# Nanobody variants against an EthD domain-containing protein

The target is an EthD domain-containing protein from Chloroflexota.

Target sequence: MKLIALYKEPPDPAAFEKAYFNTHLPLIAKVPGLRRTAITRIRRTLVGDGYSLMAEMYFQDDEVFKAAMKSPEMEAAGDNLNSFADGLVTMMFGAE

Starting nanobody sequence, numbered sequentially like the target: QLQLQESGPGLVKPSETLSLTCTVSGGSIRSSGYYWSWIRQPPGKGLEWIGHIYYYGGTNYNPSLKNRVTISVDTSKNQFSLKLSSVTAADTAVYYCAREELFEDTIDSRGQGTLVTVSS

Modelled complex:
């Protein structure tokens, strides 16, 4: 199971980078049951809506993922995300 | 302990907009594991799902109501809201706000409900 976030080009890329890597990722790292995080810097969109960054957060199974999504650590990460990325994020989850 | 409470006018005139607010206490509307839902029960009928919102703003609506429904969230007040436009007598019902499980589409908590009557 993984949580996927796609980010549109931020209006201030330098401020977004600082907030994302210095604050947001450390908060994500505290989420219970998180197996790994993969960050993709998108170089070019070939077709469709344009994005600049993709994050993938991997969990062992549905039960671990459900617990993570309800955790106070995930809430803290989401609160932080909203403070600098409001209107920029598309989120989804799915199975590997 | 999570509590949900509906508020808003109990009487709405035909053709106007029904507007309700749900105040969440004992829990955070920013929880990533839940949808925040509106359901209703017309007199003598079963429960009807109106729609839900994820706190970042993603919504899904009952197709039969889709063109008349807006659900929104105000995270600063720990609240979410329902607007149902162009109401008729058929929209008279007890309206409930609820917390819905993200994965199984099940209601795990519900408000006490508020009666809204559509009448001239």
């Amino acid at each position: 199971m993984k949580l996927i976030a796609l980010y549109k080009e931020p209006p201030d890329p330098a401020a977004f980078e600082k907030a994302y890597f210095n604050t947001h990722l450390p908060l994500i790292a505290k989420v219970p049951g998180l197996r790994r995080t993969a960050i993709t810097r998108i170089r070019r969109t070939l077709v469709g809506d344009g994005y600049s960054l993709m994050a993938e957060m991997y969990f062992q199974d549905d039960e671990v993922f459900k617990a993570a999504m309800k955790s106070p650590e995930m809430e803290a990460a989401g609160d932080n995300l909203n403070s600098f990325a409001d209107g920029l994020v598309t989120m989804m989850f799915g199975a590997e | 302990q999570l509590q949900l409470q509906e508020s808003g006018p109990g009487l709405v005139k035909p053709s106007e907009t029904l507007s309700l607010t749900c105040t969440v206490s004992g829990g955070s509307i920013r929880s990533s594991g839940y949808y925040w839902s509106w359901i209703r029960q017309p007199p003598g009928k079963g429960l009807e799902w109106i729609g839900h919102i994820y706190y970042y703003g993603g919504t899904n609506y009952n197709p039969s109501l889709k063109n008349r429904v807006t659900i929104s969230v105000d995270t600063s007040k720990n609240q979410f809201s329902l607007k149902l436009s162009s109401v008729t007598a058929a929209d008279t019902a007890v309206y409930y706000c609820a917390r819905e499980e993200l994965f199984e589409d099940t209601i795990d908590s519900r408000g006490q409900g508020t009666l809204v009557t559509v009448s001239s």

All structures here are modelled, and every verdict on binding is a prediction from a computed interface score, not a measurement.

## The hydrophobic contacts of CDR2 and CDR3

What does Y56G do in the binder's CDR2? Predicted affinity stays about the same. Tyr56 hydrogen-bonds to the backbone of target Gly78 and rests against target Val89 and Met91, whereas glycine makes no lasting contact. Other contacts shift, with gains in CDR1 and CDR3 that may offset the loss. The starting design remains the parent, the running best on which each trial is made.

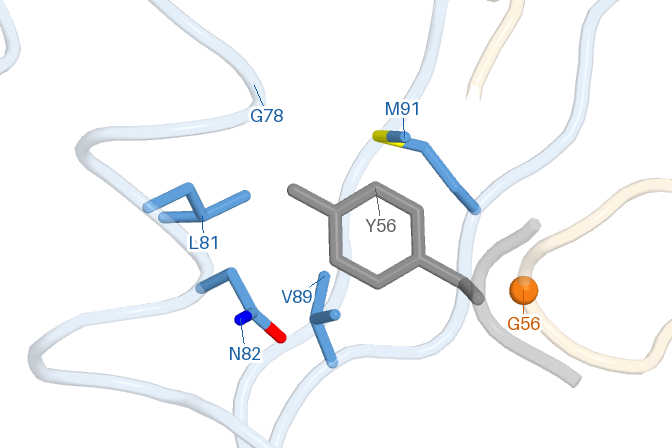
Y56G is shown near target Gly78, Val89 and Met91, with the old side chain in gray, the new residue in orange and target residues in blue. The close-ups each come from a single predicted structure, whose polar contacts are dashed; the description keeps to bonds found in a majority of the models.

How do L102M and F103Q fare together in CDR3? Predicted affinity falls sharply, and neither edit is kept. In the parent, Leu102 lies against target Phe93, and binder Phe103 meets target Phe65, Lys66 and Phe93. The variant cannot be placed reliably on the target. Polar glutamine may suit this aromatic patch poorly, but the trial cannot separate its effect from methionine's.

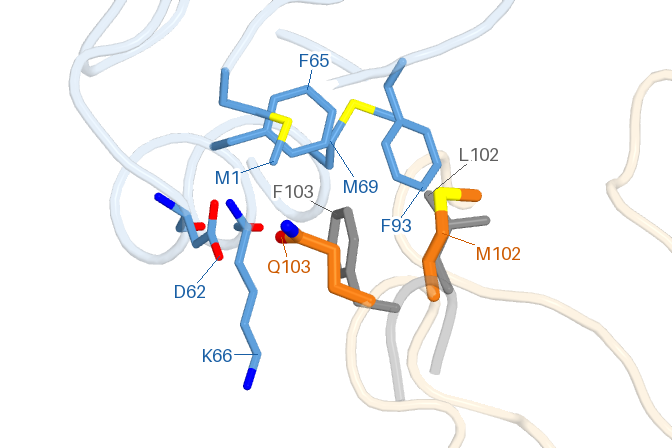
L102M and F103Q are shown with target Phe65, Lys66, Met69 and Phe93.

## The polar contacts of CDR1

What follows from S28Y in CDR1? The variant is inferior by the score, so serine stays. Binder Ser28 hydrogen-bonds to target Glu75. Tyrosine also has a hydroxyl, but holds it at the end of a bulky ring, perhaps too far out for the same bond. The variant's placement is too uncertain to confirm this.

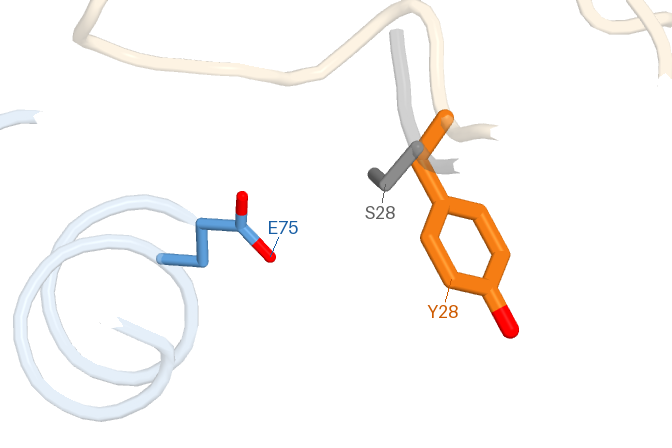
S28Y is shown beside target Glu75.

And S31R, a little further along the loop? Predicted affinity falls, leaving the parent unchanged. Binder Ser31 only grazes target Met69 and Lys70, and the arginine variant has no dependable binding geometry. A long, positive side chain could be unwelcome so near the target's lysine.

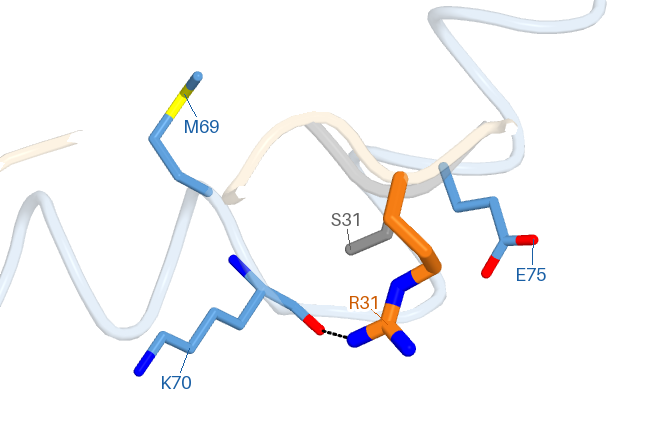
S31R is shown with target Met69, Lys70 and Glu75.

## Around target Phe93 and Lys70

Does L102I, an exchange between isomers in CDR3, make a difference? Predicted affinity rises, and this variant becomes the parent. Binder Leu102 touches target Phe93, while Ile102 keeps that contact and also reaches target Met69. Its binder neighbours Glu101 and Phe103 gain packing too. Branching closer to the backbone seems to fit this hydrophobic surface more snugly.

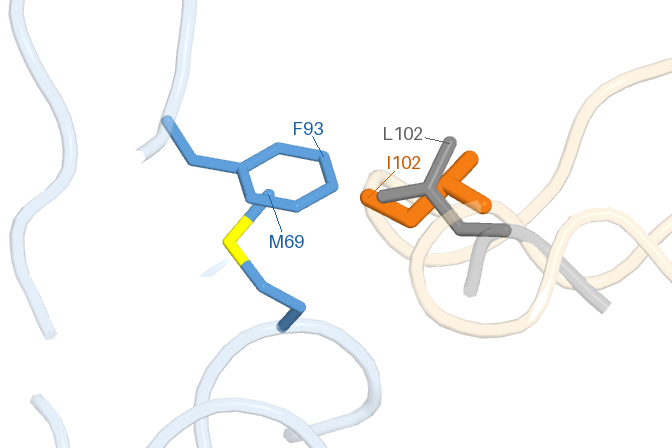
L102I is shown with target Met69 and Phe93.

What happens when S31N in CDR1 comes with F103V in CDR3? The pair is superior by the score, and both edits pass into the parent. Where binder Ser31 only brushes the target, Asn31 lies against target Lys70 and hydrogen-bonds to its backbone. Binder Val103 retains phenylalanine's contacts with target Phe65, Lys66 and Phe93, giving up those with Met1 and Asp62. The new hydrogen bond is a plausible contributor, though neither edit is tested alone here.

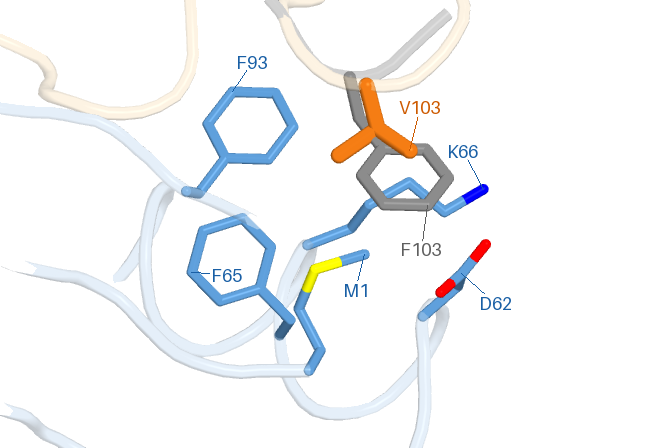
F103V is shown with target Met1, Asp62, Phe65, Lys66 and Phe93.

How does the new parent respond to N31G? Predicted affinity falls steeply, so asparagine is retained. Glycine loses both the packing against target Lys70 and the hydrogen bond to its backbone, with nothing stable in their place. Since this edit stands alone, it suggests that binder Asn31 matters in this parent, although glycine's flexibility may also loosen the loop.

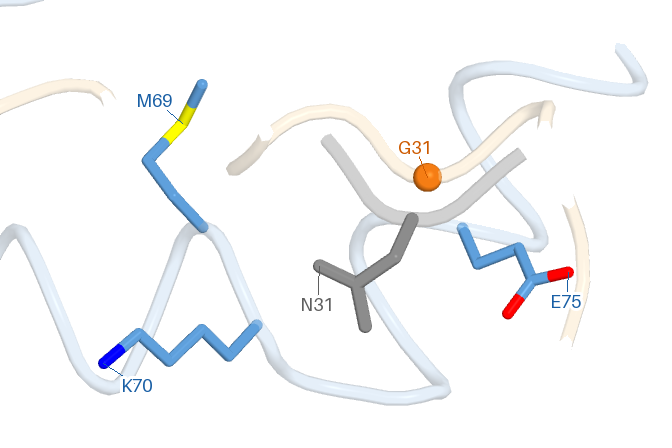
N31G is shown near target Met69, Lys70 and Glu75.

What is the effect of Y34E in CDR1? The variant is far inferior by the score and is set aside. Binder Tyr34 leans against target Lys70. Glutamate forms a salt bridge with that lysine instead, while binder Asn31 loses its hydrogen bond to the lysine's backbone. Lysine has a long hydrocarbon stem as well as a charged tip, and pairing with the tip apparently cannot repay the lost ring packing and hydrogen bond.

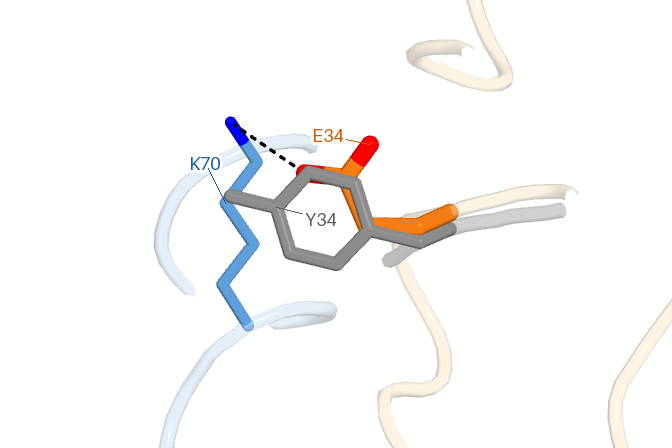
Y34E is shown beside target Lys70.

What about E101A in CDR3? Predicted affinity falls a long way, and the parent stands. Binder Glu101 lies along target Lys66 and Lys70, whereas alanine holds no steady contact. Binder Ile102 also loses target Met69, and binder Val103 loses target Phe93. A new salt bridge from binder Glu104 to target Lys70 does not appear to compensate. The acid at 101 may both complement the lysines and position the loop.

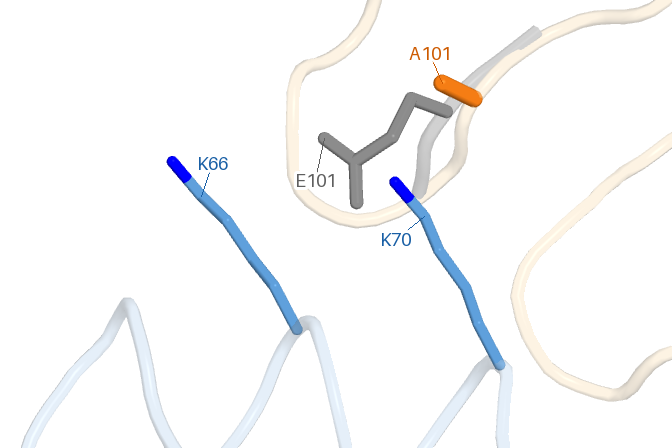
E101A is shown with target Lys66 and Lys70.

How does E101D compare at the same position? Predicted affinity is essentially unchanged, and the parent keeps glutamate. The shorter aspartate trades packing against target Lys66 and Lys70 for a salt bridge with Lys70. Taken with the alanine result, this suggests that negative charge matters more here than exact length.

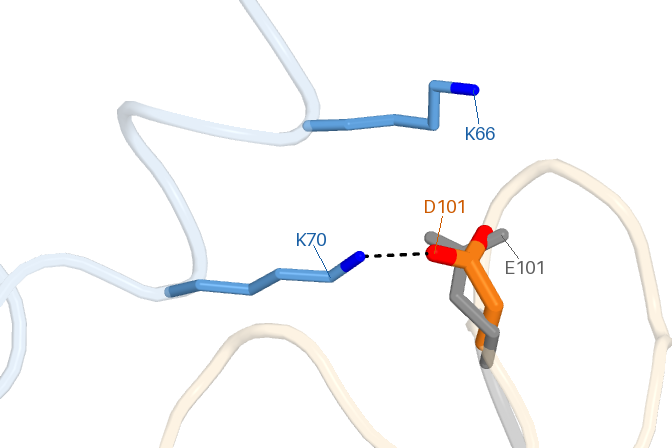
E101D is shown with target Lys66 and Lys70.

## The target's backbone and charged side chains

What comes of combining N31D in CDR1 with Y56N in CDR2? By the score, the pair is far inferior, and it is dropped. In the parent, Asn31 bonds to the backbone of target Lys70, and Tyr56 now sits against target Asn82 and Met91. No trustworthy arrangement emerges for the variant. Aspartate lacks asparagine's hydrogen-bond donor, which could matter, but the edit at 56 may share the blame.

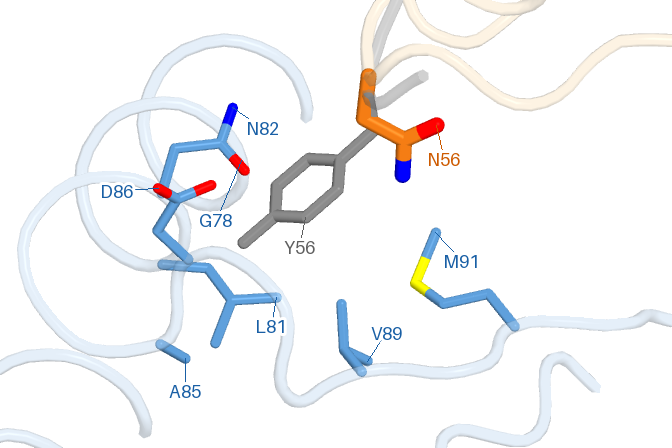
Y56N is shown with target Gly78, Asn82, Val89 and Met91.

What does G33W do in CDR1? Predicted affinity falls greatly, so glycine stays. The backbone of binder Gly33 hydrogen-bonds directly to the backbone of target Met69. Such a close approach probably leaves little room for tryptophan, though the variant's position on the target is too doubtful to show this directly.

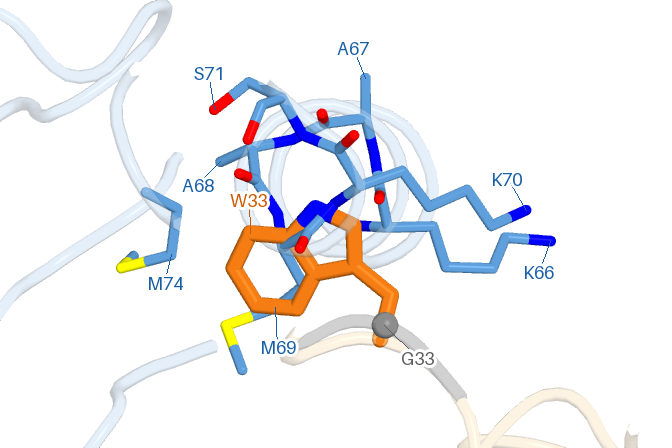
G33W is laid onto the parent's pose, near target Lys66, Met69, Lys70 and Met74.

How does E104W fare in CDR3? It is inferior by the score and is not carried forward. Binder Glu104 forms a salt bridge with target Lys66, despite lying near the like-charged target Glu63. Tryptophan hydrogen-bonds to target Asp62 instead. Binder Glu101 gains salt bridges with target Lys66 and Lys70, but CDR1 loses some contact with target Glu75. On balance, the acid at 104 seems worth the nearby repulsion.

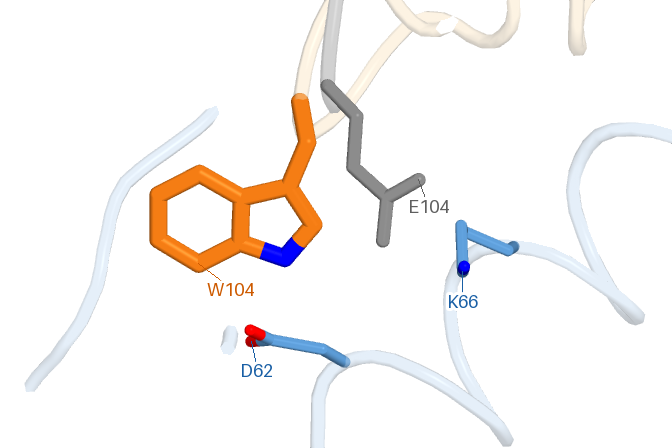
E104W is shown with target Asp62 and Lys66.

What is the result of G33E in CDR1 together with Y54F in CDR2? There is a large fall in predicted affinity, and both edits are discarded. The parent's Gly33 makes its backbone bond with target Met69, while its Tyr54 only skims target Met69 and Met91. The variant cannot be positioned with confidence. Crowding at 33 would agree with the tryptophan result, but the effect of removing the tyrosine's hydroxyl is not isolated.

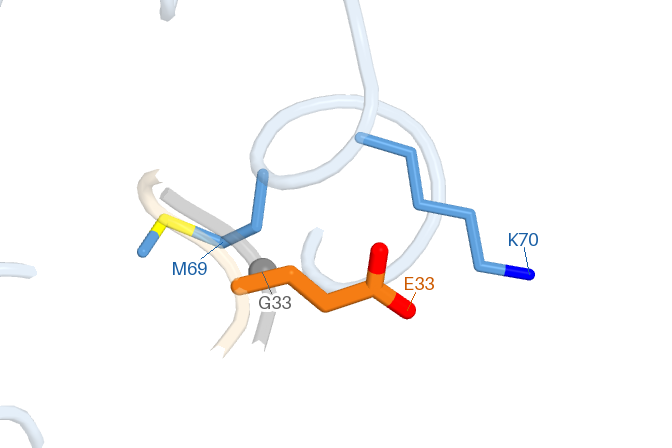
G33E is shown near target Met69 and Lys70.

And G33Y on its own? This variant is far inferior by the score, so the parent is unchanged. Tyrosine presses against target Lys66, Met69 and Lys70, but glycine's backbone bond to Met69 is gone. Binder Asn31 also loses its hydrogen bond, and binder Glu101 and Ile102 lose some packing. The ring appears to make its own contacts at the expense of the surrounding fit.

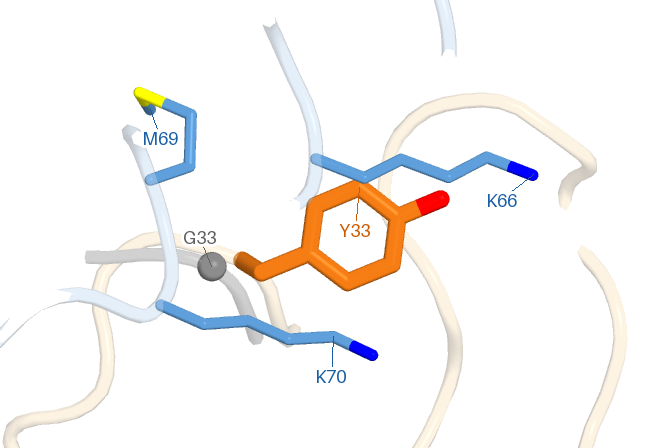
G33Y is shown with target Lys66, Met69 and Lys70.

What does the charge reversal D105R do in CDR3? Predicted affinity rises, and Arg105 joins the parent. Neither aspartate nor arginine makes a lasting contact with the target here. The only new feature is that binder Glu104 lies near target Asp62, a pairing of like charges, so the contacts do not explain the gain.

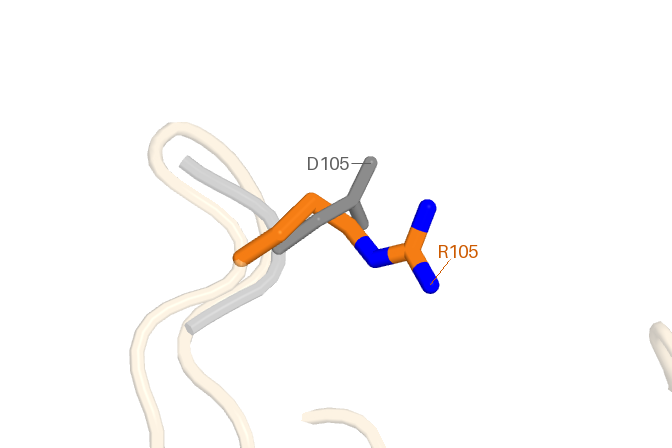
D105R is shown with no target residue close enough to be drawn.

How do G33E and Y34W behave side by side in CDR1? Together they are far inferior by the score, and neither is adopted. In the parent, Gly33 bonds to the backbone of target Met69 and Tyr34 rests on target Lys70. The variant yields no reliable complex. Added bulk at this close approach is a likely cause, though either edit could be responsible.

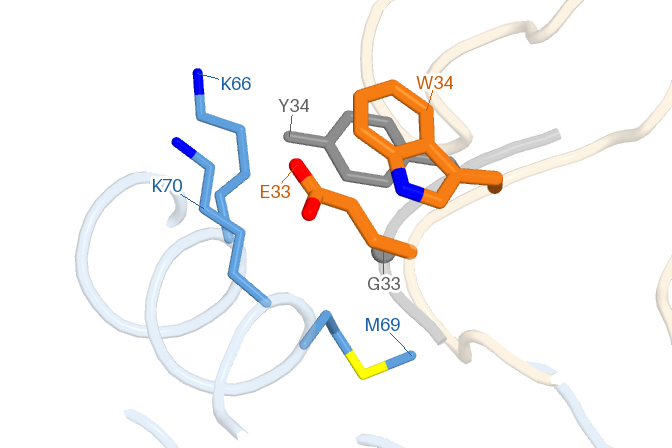
G33E and Y34W are shown with target Lys66, Met69 and Lys70.

What does the charge reversal R30E do in CDR1? Predicted affinity falls sharply, and arginine is kept. Binder Arg30 lies against target Glu75 and forms salt bridges with both it and target Asp79. Glutamate puts a negative charge beside those same acids, presumably turning attraction into repulsion.

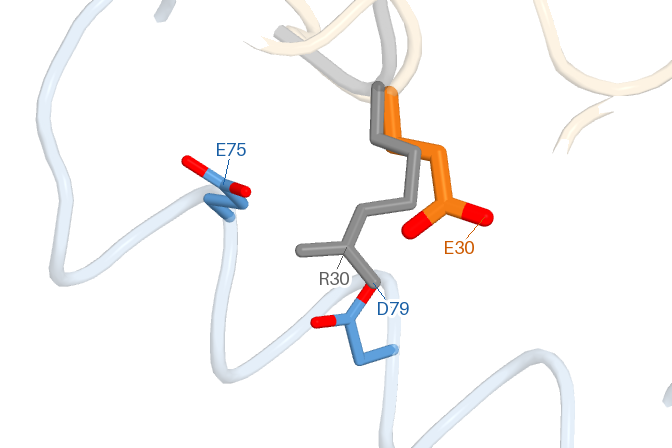
R30E is shown with target Glu75 and Asp79.

What happens with N31H in CDR1? The variant is far inferior by the score, so asparagine remains. Histidine still touches target Lys70 but lacks asparagine's bond to its backbone. Binder Ser28 and Arg30 also lose their hold on target Glu75, although binder Ser32 gains a hydrogen bond to the backbone of target Met69. Polarity alone seems insufficient, and the amide's size and geometry probably count.

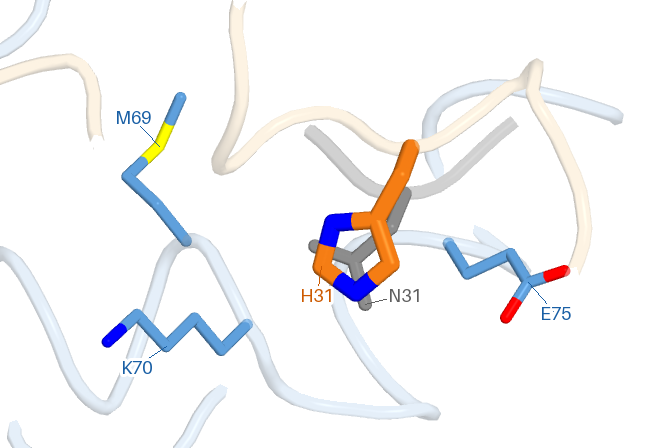
N31H is shown with target Met69, Lys70 and Glu75.

## The interface as a whole

The best design overall carries S31N, L102I, F103V and D105R. It is far superior to the start by the score, and its interface is predicted with confidence.

Final sequence: QLQLQESGPGLVKPSETLSLTCTVSGGSIRNSGYYWSWIRQPPGKGLEWIGHIYYYGGTNYNPSLKNRVTISVDTSKNQFSLKLSSVTAADTAVYYCAREEIVERTIDSRGQGTLVTVSS

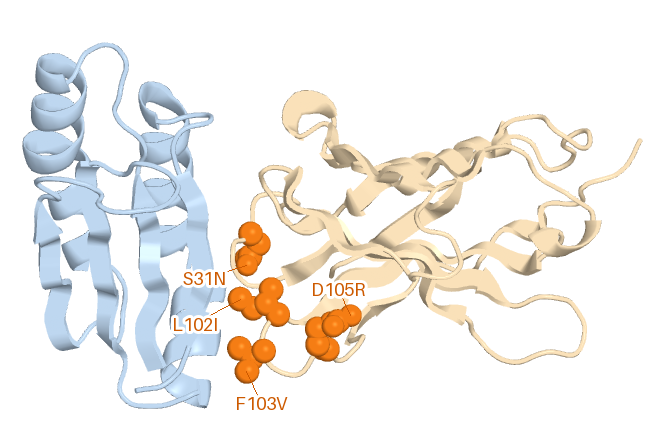
The final complex is shown with the target in pale blue, the binder in pale orange and the side chains that differ from the start as orange spheres.

The predictions favor a binder whose CDR1 fits closely against the target's helical surface around Met69 and Lys70. That means glycine at binder position 33 for a backbone-to-backbone bond, asparagine at 31 to bond to the target's backbone, and tyrosine at 34 to lie against the lysine. Binder Arg30 complements target Glu75 and Asp79, supported by the small hydroxyl side chain of binder Ser28.

In CDR3, the predictions favor branched hydrophobic residues, Ile102 and Val103, against target Phe65, Met69 and Phe93, though valine is assessed only as part of a pair. They also favor either acid at 101 and glutamate at 104, near the target's lysines. Binder Arg105 is preferred for reasons the contacts leave open, while Tyr56 in CDR2 appears dispensable, at least in the starting design.

For predicted affinity, the changes to avoid are bulk at binder positions 28 and 33, an acid at 30 or 34, loss of the amide at 31, and loss of negative charge at 101 or 104. Making the hydrophobic pair at 102 and 103 more polar is probably unfavorable too.